Engineer: The target is a putative pre-16S rRNA nuclease from Clostridia.

Target sequence: MVILSVDYGDVRTGIAVCDKNELLASPIGTINQPDVEKLCDEIIKICNEYKAEMICLGLPKNMDGSEGFRAEHVKEFAEILREKSGLPLEFVDERLTTVAAHRALNETNTRGKKRKNIVDTVSAVMILENFLTIRKNQK

Starting binder sequence: HNHFSPEMLEELREARVMARMHMKLLSEIREEIEKAGGKDPVLLEIYRLIAGVLVRRLQLAVDWIRERQ

Backbone model:
Amino acid sequence: MVILSVDYGDVRTGIAVCDKNELLASPIGTINQPDVEKLCDEIIKICNEYKAEMICLGLPKNMDGSEGFRAEHVKEFAEILREKSGLPLEFVDERLTTVAAHRALNETNTRGKKRKNIVDTVSAVMILENFLTIRKNQK
Amino acid sequence: HNHFSPEMLEELREARVMARMHMKLLSEIREEIEKAGGKDPVLLEIYRLIAGVLVRRLQLAVDWIRERQ
């Protein structure tokens, strides 16, 4: 199944995609779009280009497993994206190690926009790699 | 003598597209590392991670081709 991963953010949203055999995640890029409706349209355009059959979305949980305001915001976005795309959508817990550490470091870094876009794209790749591992283990 | 089936040619094309996506990202990371004078431990770690994924993709493609010959 071709799966598109989305690391949703208010300003920057990272995107990655896997092959139909679900072997490896590949980076697409980062979308700089604060408008939710336009962001969904851009994501749907990418879904059509890569023939995505499912979307996975990163869900930022607290380390204790509880969900804060950020997770609720992501869930609100997810409902809009699910409805507009018509695709199945699954959440991926972002508490796994390397992704969370890199995102935290990126937020405190004062370096330029391009570096931030790179980290967000890699975050989407790692979210998708985690999702593919979960799917393989559930078989 | 069949060479590559239409299905195999499409798989190889898709593998090439996916590898280019990793190469593009690695090029962008390298540029940012160079701007930091080679002293960005986060980007160096990210470079190594993405390069590792690309190597795995190429290995899987080689194995896939071998299995169909």

All structures and binding effects here are computed predictions rather than measurements.

Does changing the binder's Met18 to Tyr and Glu45 to Gln compromise recognition of the target?

Analyst: No, predicted recognition improves, and this mutant becomes the working design. Met18, in the binder's first helix, lies against the target's Val17, Asp19 and Ser26. Tyr trades Val17 for Cys18 and hydrogen-bonds to its backbone. Position 45, in the second helix, only grazes target His102 either way, so Tyr seems the likelier contributor, though the pairing leaves that open.

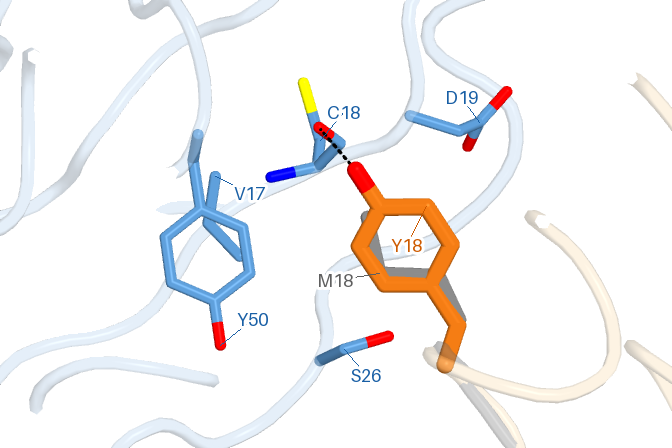
Met18 to Tyr beside target Val17, Cys18, Asp19 and Ser26, with the old side chain gray, the new one orange and target residues blue. Here and below, any dashes link polar atoms that lie close in one sampled model; the description keeps to bonds found in a majority of the models.

Engineer: What is the net effect on binding of changing Ile46 to Ala in the working design?

Analyst: No net effect is predicted, so Ile stays. Either side chain reaches target Val122 from the second helix. With Ala, binder Ile50 also meets target Val125, and binder Arg56 pairs with target Glu129, without an overall gain.

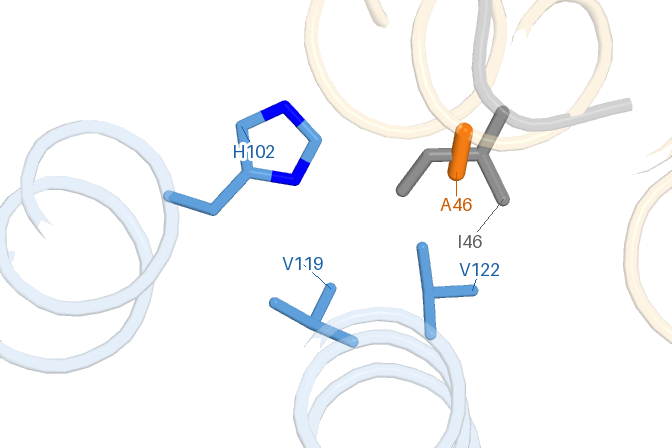
Ile46 to Ala beside target His102, Val119 and Val122.

Engineer: Would you expect Glu32 to Gln with Ala36 to Gln to destabilise the complex?

Analyst: Yes, the complex is expected to be less stable, so neither is kept. In the first helix, Glu32 rests against target Lys114 and Ile118, while Gln holds only Ile118. Gln36 adds a hydrogen bond to target Arg111, but binder Leu60 leaves target Leu24. Either change could be responsible.

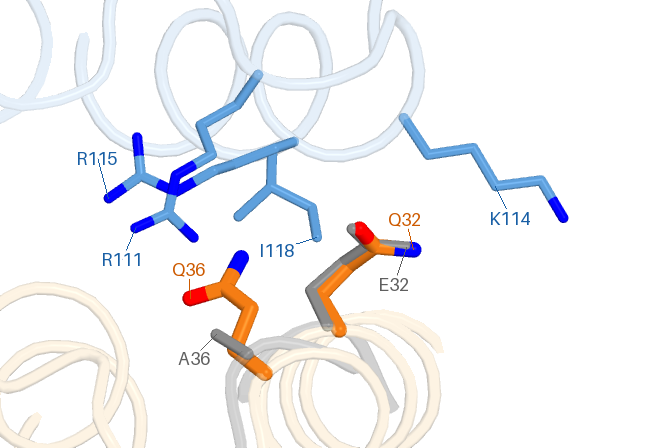
Glu32 to Gln and Ala36 to Gln beside target Arg111, Lys114, Arg115 and Ile118.

Engineer: Would Glu32 to Trp hurt the binder's grip?

Analyst: Yes, it greatly weakens predicted binding, and Glu stays. Trp keeps the target's Lys114 and Ile118 and adds Arg115, yet binder Arg57 loses hydrogen bonds to target Ser26 and the Leu24 backbone. A bulky, uncharged ring may suit this positive patch poorly and shift the binder.

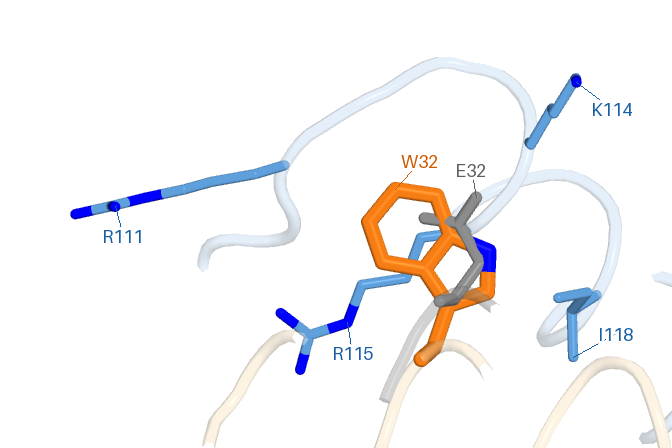
Glu32 to Trp beside target Arg111, Lys114, Arg115 and Ile118.

Engineer: Is binding impaired by Tyr18 to Leu with Glu32 to Asp?

Analyst: Yes, predicted binding is severely impaired, and both are dropped. Leu lacks the hydroxyl that lets Tyr bond to target Cys18, and Asp has less reach than Glu. However, the mutant cannot be placed reliably on the target, so no contacts show which matters.

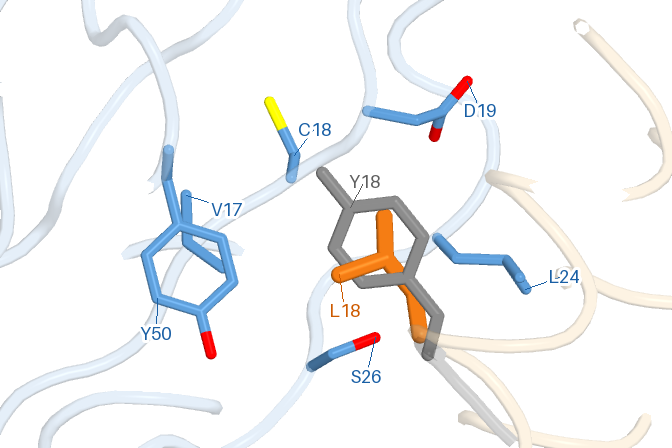
Tyr18 to Leu beside target Cys18, Asp19, Leu24 and Ser26.

Engineer: Does Glu11 to Val compromise recognition?

Analyst: No, modelled recognition improves, and Val11 joins the working design. This first-helix position gives up a salt bridge to target Lys20 and settles against target Leu23, while binder Glu10 takes over the bridge. The gain plausibly comes from adding a hydrophobic contact while preserving the charge pair. Binder Tyr18 also shifts from the target's Cys18 and Asp19 to Leu24 and Ala25.

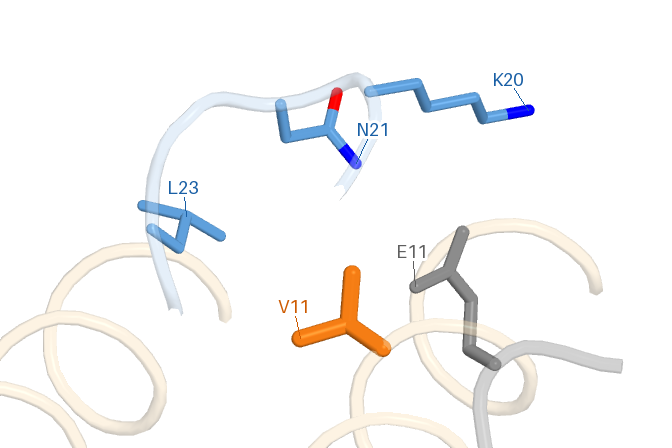
Glu11 to Val beside target Lys20, Asn21 and Leu23.

Engineer: What is the net effect of Val53 to His?

Analyst: Essentially none is predicted, so Val stays. Val53, in the second helix, touches target Glu129. His adds a hydrogen bond to it and reaches target Met126, but binder Trp64 loses target Asn21 and binder His22 loses target Ser26. The gains and losses may cancel.

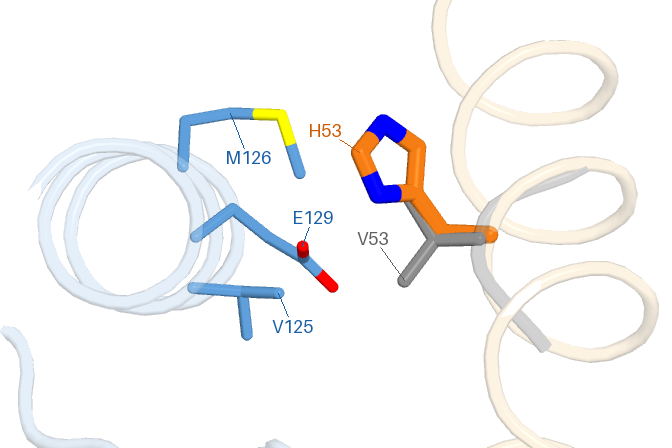
Val53 to His beside target Val125, Met126 and Glu129.

Engineer: Would you expect Trp64 to Val to destabilise the complex?

Analyst: Yes, the modelled complex is destabilised, so Trp is retained. Near the end of the second helix, its broad ring covers Asn21 and Leu23 in a target loop. Val scarcely reaches Leu23, and binder Val11 loses that residue too. Val is probably too small to cover this loop.

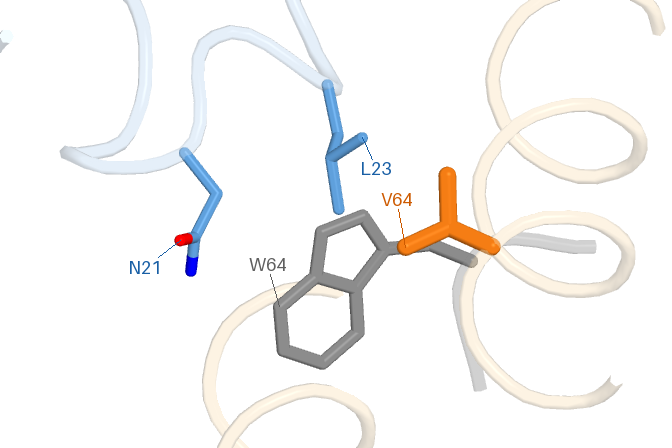
Trp64 to Val beside target Asn21 and Leu23.

Engineer: Would Tyr18 to Ser hurt the binder's grip?

Analyst: No, it is predicted to improve it, and the working design takes Ser18. Tyr lies along target Leu24, Ala25 and Ser26, whereas Ser keeps Leu24 and hydrogen-bonds to Ser26. Binder Ala15 now reaches target Leu24, and binder Leu25 reaches target Ile118 and Thr121. A small polar residue may let the first helix sit closer.

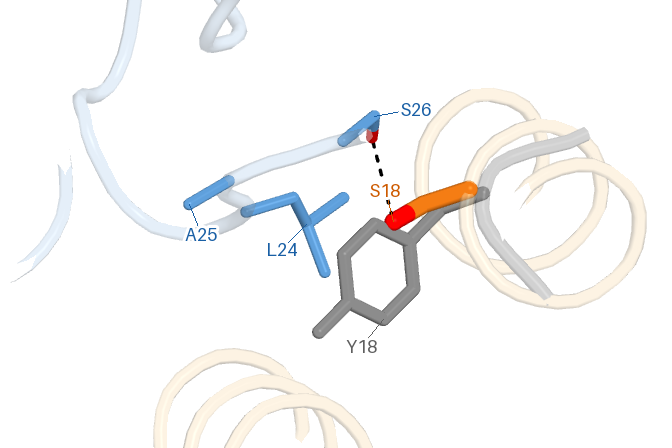
Tyr18 to Ser beside target Leu24, Ala25 and Ser26.

Engineer: Is binding impaired by Met21 to Arg?

Analyst: No, predicted binding is preserved, though with no gain Met stays. From the first helix it spans Ser26, Pro27 and Ile28 on a target strand. Arg keeps only Pro27 of these, but hydrogen-bonds to its backbone and to target Tyr50, which may compensate.

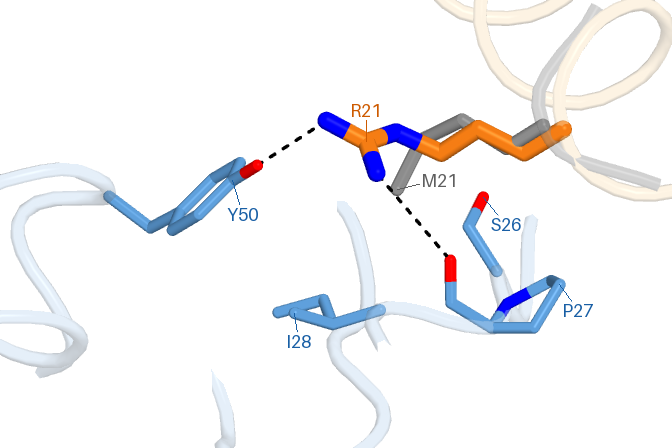
Met21 to Arg beside target Ser26, Pro27, Ile28 and Tyr50.

Engineer: Does Ala15 to Met with Met21 to Val compromise recognition?

Analyst: No, computed recognition is unaffected, and neither is adopted. Met15, in the first helix, touches target Leu24 just as Ala does. Val21 keeps target Pro27 but gives up Ser26 and Ile28, while binder Ala61 gains target Leu23. The changes could be individually neutral or offset each other.

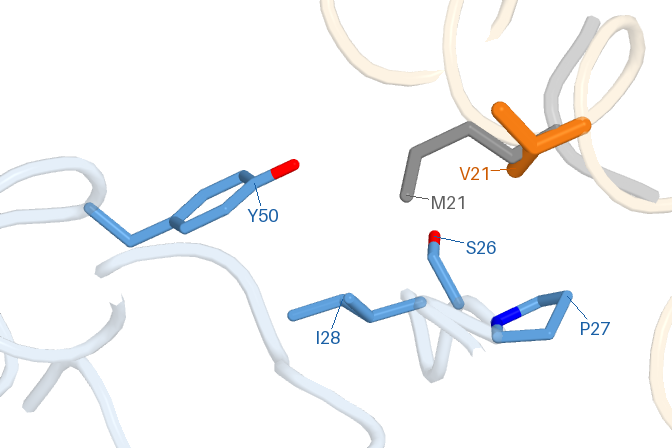
Met21 to Val beside target Ser26, Pro27, Ile28 and Tyr50.

Engineer: What is the net effect of Leu60 to Phe?

Analyst: No net effect on binding is expected, and Leu stays. This second-helix residue only brushes target Leu23 and Lys136, and Phe only brushes Leu23. The ring apparently finds no extra surface to cover.

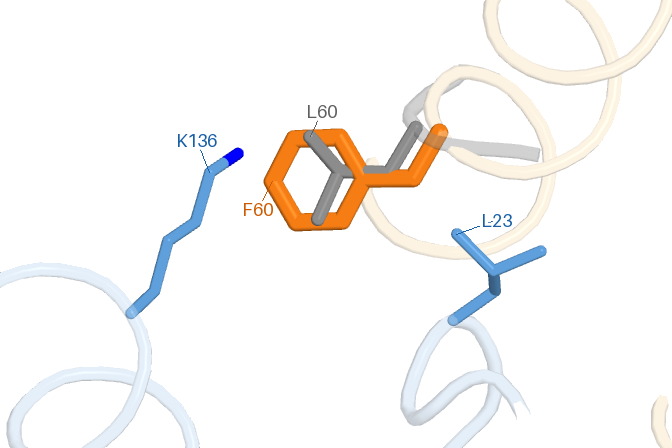
Leu60 to Phe beside target Leu23 and Lys136.

Engineer: Would you expect Asp40 to Lys to destabilise the complex?

Analyst: No, predicted stability stays about the same, and Asp remains. It sits in the loop between the binder's helices and forms a salt bridge with target Arg115. Lys loses that bridge, but binder Glu32 pairs with Arg115 instead, perhaps cushioning the charge reversal.

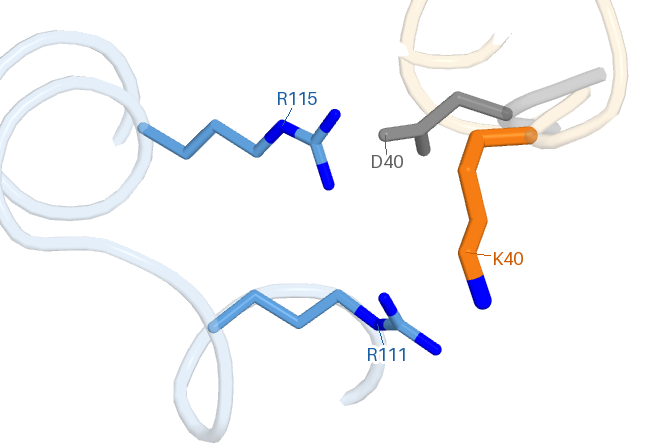
Asp40 to Lys beside target Arg111 and Arg115.

Engineer: Would Arg57 to Ile hurt the binder's grip?

Analyst: Yes, modelled binding is far weaker, so Arg stays. From the second helix, it hydrogen-bonds to the backbone of the target's Glu22 and Leu23, lies against Leu24 and Leu132, and forms a salt bridge with Glu129. Ile retains only Leu24, and binder Val11 and Ala15 lose their hold on that loop. Arg's length and charged tip seem to anchor the binder to the target's loop and helix at once.

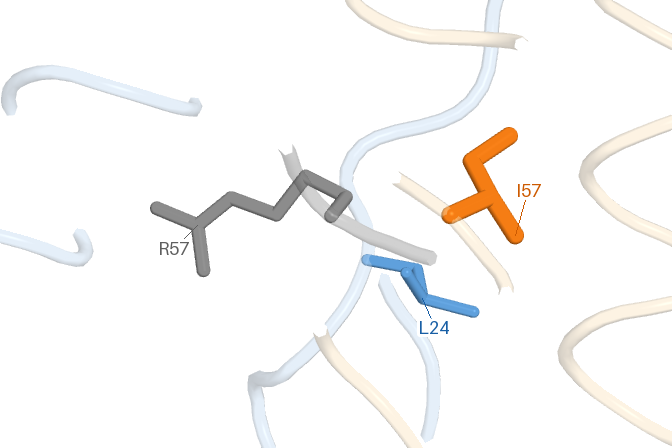
Arg57 to Ile beside target Leu24, with the old binder laid onto the new pose.

Engineer: Is binding impaired by His22 to Tyr with Val53 to Ser?

Analyst: No, it is predicted to be preserved, and the working design is unchanged. Like His, Tyr22 in the first helix bonds to the backbone of target Ala25 and touches Pro27. Ser53 exchanges Val's contacts with target Met126 and Glu129 for a hydrogen bond to Glu129. Together they appear to be adequate substitutes.

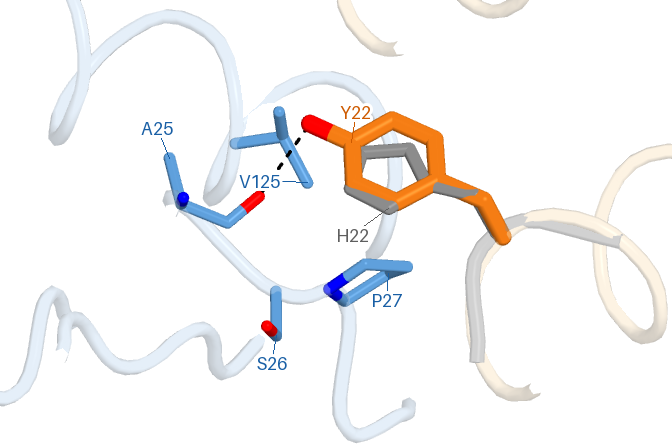
His22 to Tyr beside target Ala25, Ser26, Pro27 and Val125.

Engineer: Does Asp40 to Ser compromise recognition?

Analyst: No, predicted recognition is unaffected, and Asp is kept. Ser loses the salt bridge to target Arg115 and makes no lasting contact of its own. As with Lys, this suggests the bridge is dispensable.

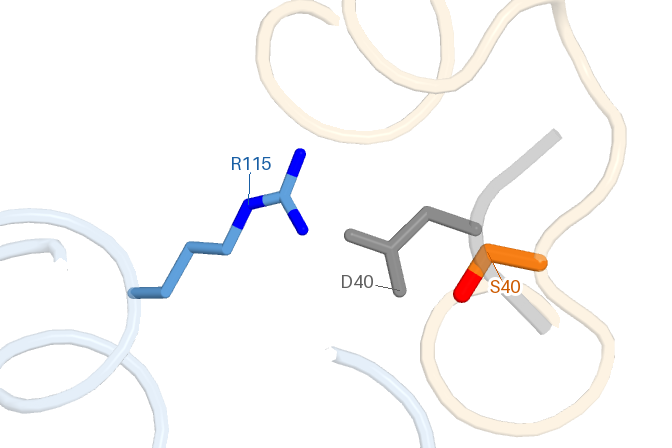
Asp40 to Ser beside target Arg115.

Engineer: What is the net effect of Glu14 to Ala with Met21 to Ala?

Analyst: No net effect is computed, so neither is carried forward. In the first helix, Glu14 rests on target Asp19, which Ala hardly reaches. Ala21 keeps target Pro27 but loses Ser26 and Ile28. Every residue tried at position 21 touches Pro27, which may be all that is needed there.

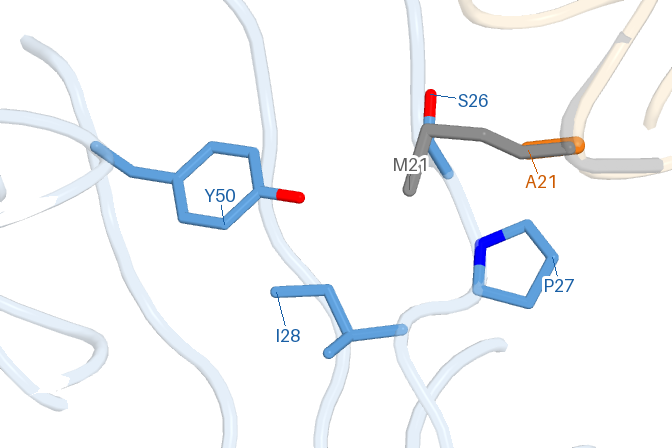
Met21 to Ala beside target Ser26, Pro27, Ile28 and Tyr50.

Engineer: Which design ranks best overall?

Analyst: The one that differs from the start by Glu11 to Val, Met18 to Ser and Glu45 to Gln. Its predicted binding is far better, and its interface is modelled with confidence.

Final binder sequence: HNHFSPEMLEVLREARVSARMHMKLLSEIREEIEKAGGKDPVLLQIYRLIAGVLVRRLQLAVDWIRERQ

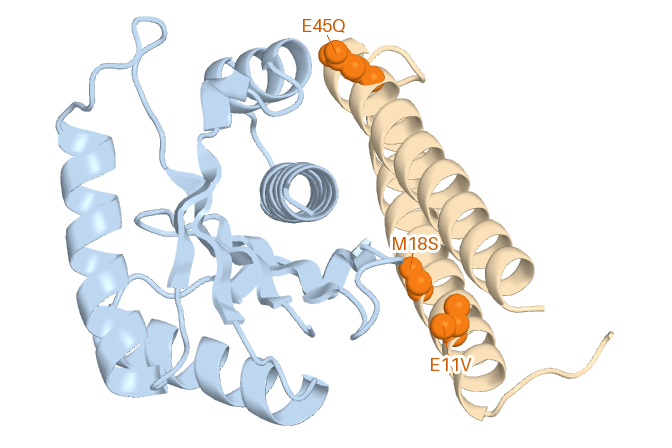
The whole final complex, with the target pale blue, the binder pale orange and side chains that differ from the start as orange spheres.

Engineer: What does this target want from a binder?

Analyst: The predictions favor a close fit along the target's loop and strand from Asn21 to Pro27. On the binder, that means a compact hydrophobic Val11 against target Leu23, a small hydrogen-bonding Ser18 at target Ser26, and a broad Trp64 over target Asn21 and Leu23. They strongly favor the long, positive Arg57, which links the loop's backbone to target Glu129. Binder position 22 bonds to the target's Ala25 backbone as either His or Tyr.

Along the target's helical surface, the binder's hydrophobic Leu25, Ile29, Ile46 and Ile50 cover target Ile118, Thr121, Val122 and Val125, though Ala suffices at 46. Glu is favored at binder position 32, beside target Lys114. Every mutant replacing it fares worse, although only Trp is tried alone.

The predictions argue against that bulky ring at 32 and against short hydrophobic replacements at 57 or 64. Binder positions 14, 15, 21, 40, 53 and 60 tolerate the changes tried, some only in pairs, without improving, so an extra hydrogen bond or a larger side chain does not by itself raise predicted affinity.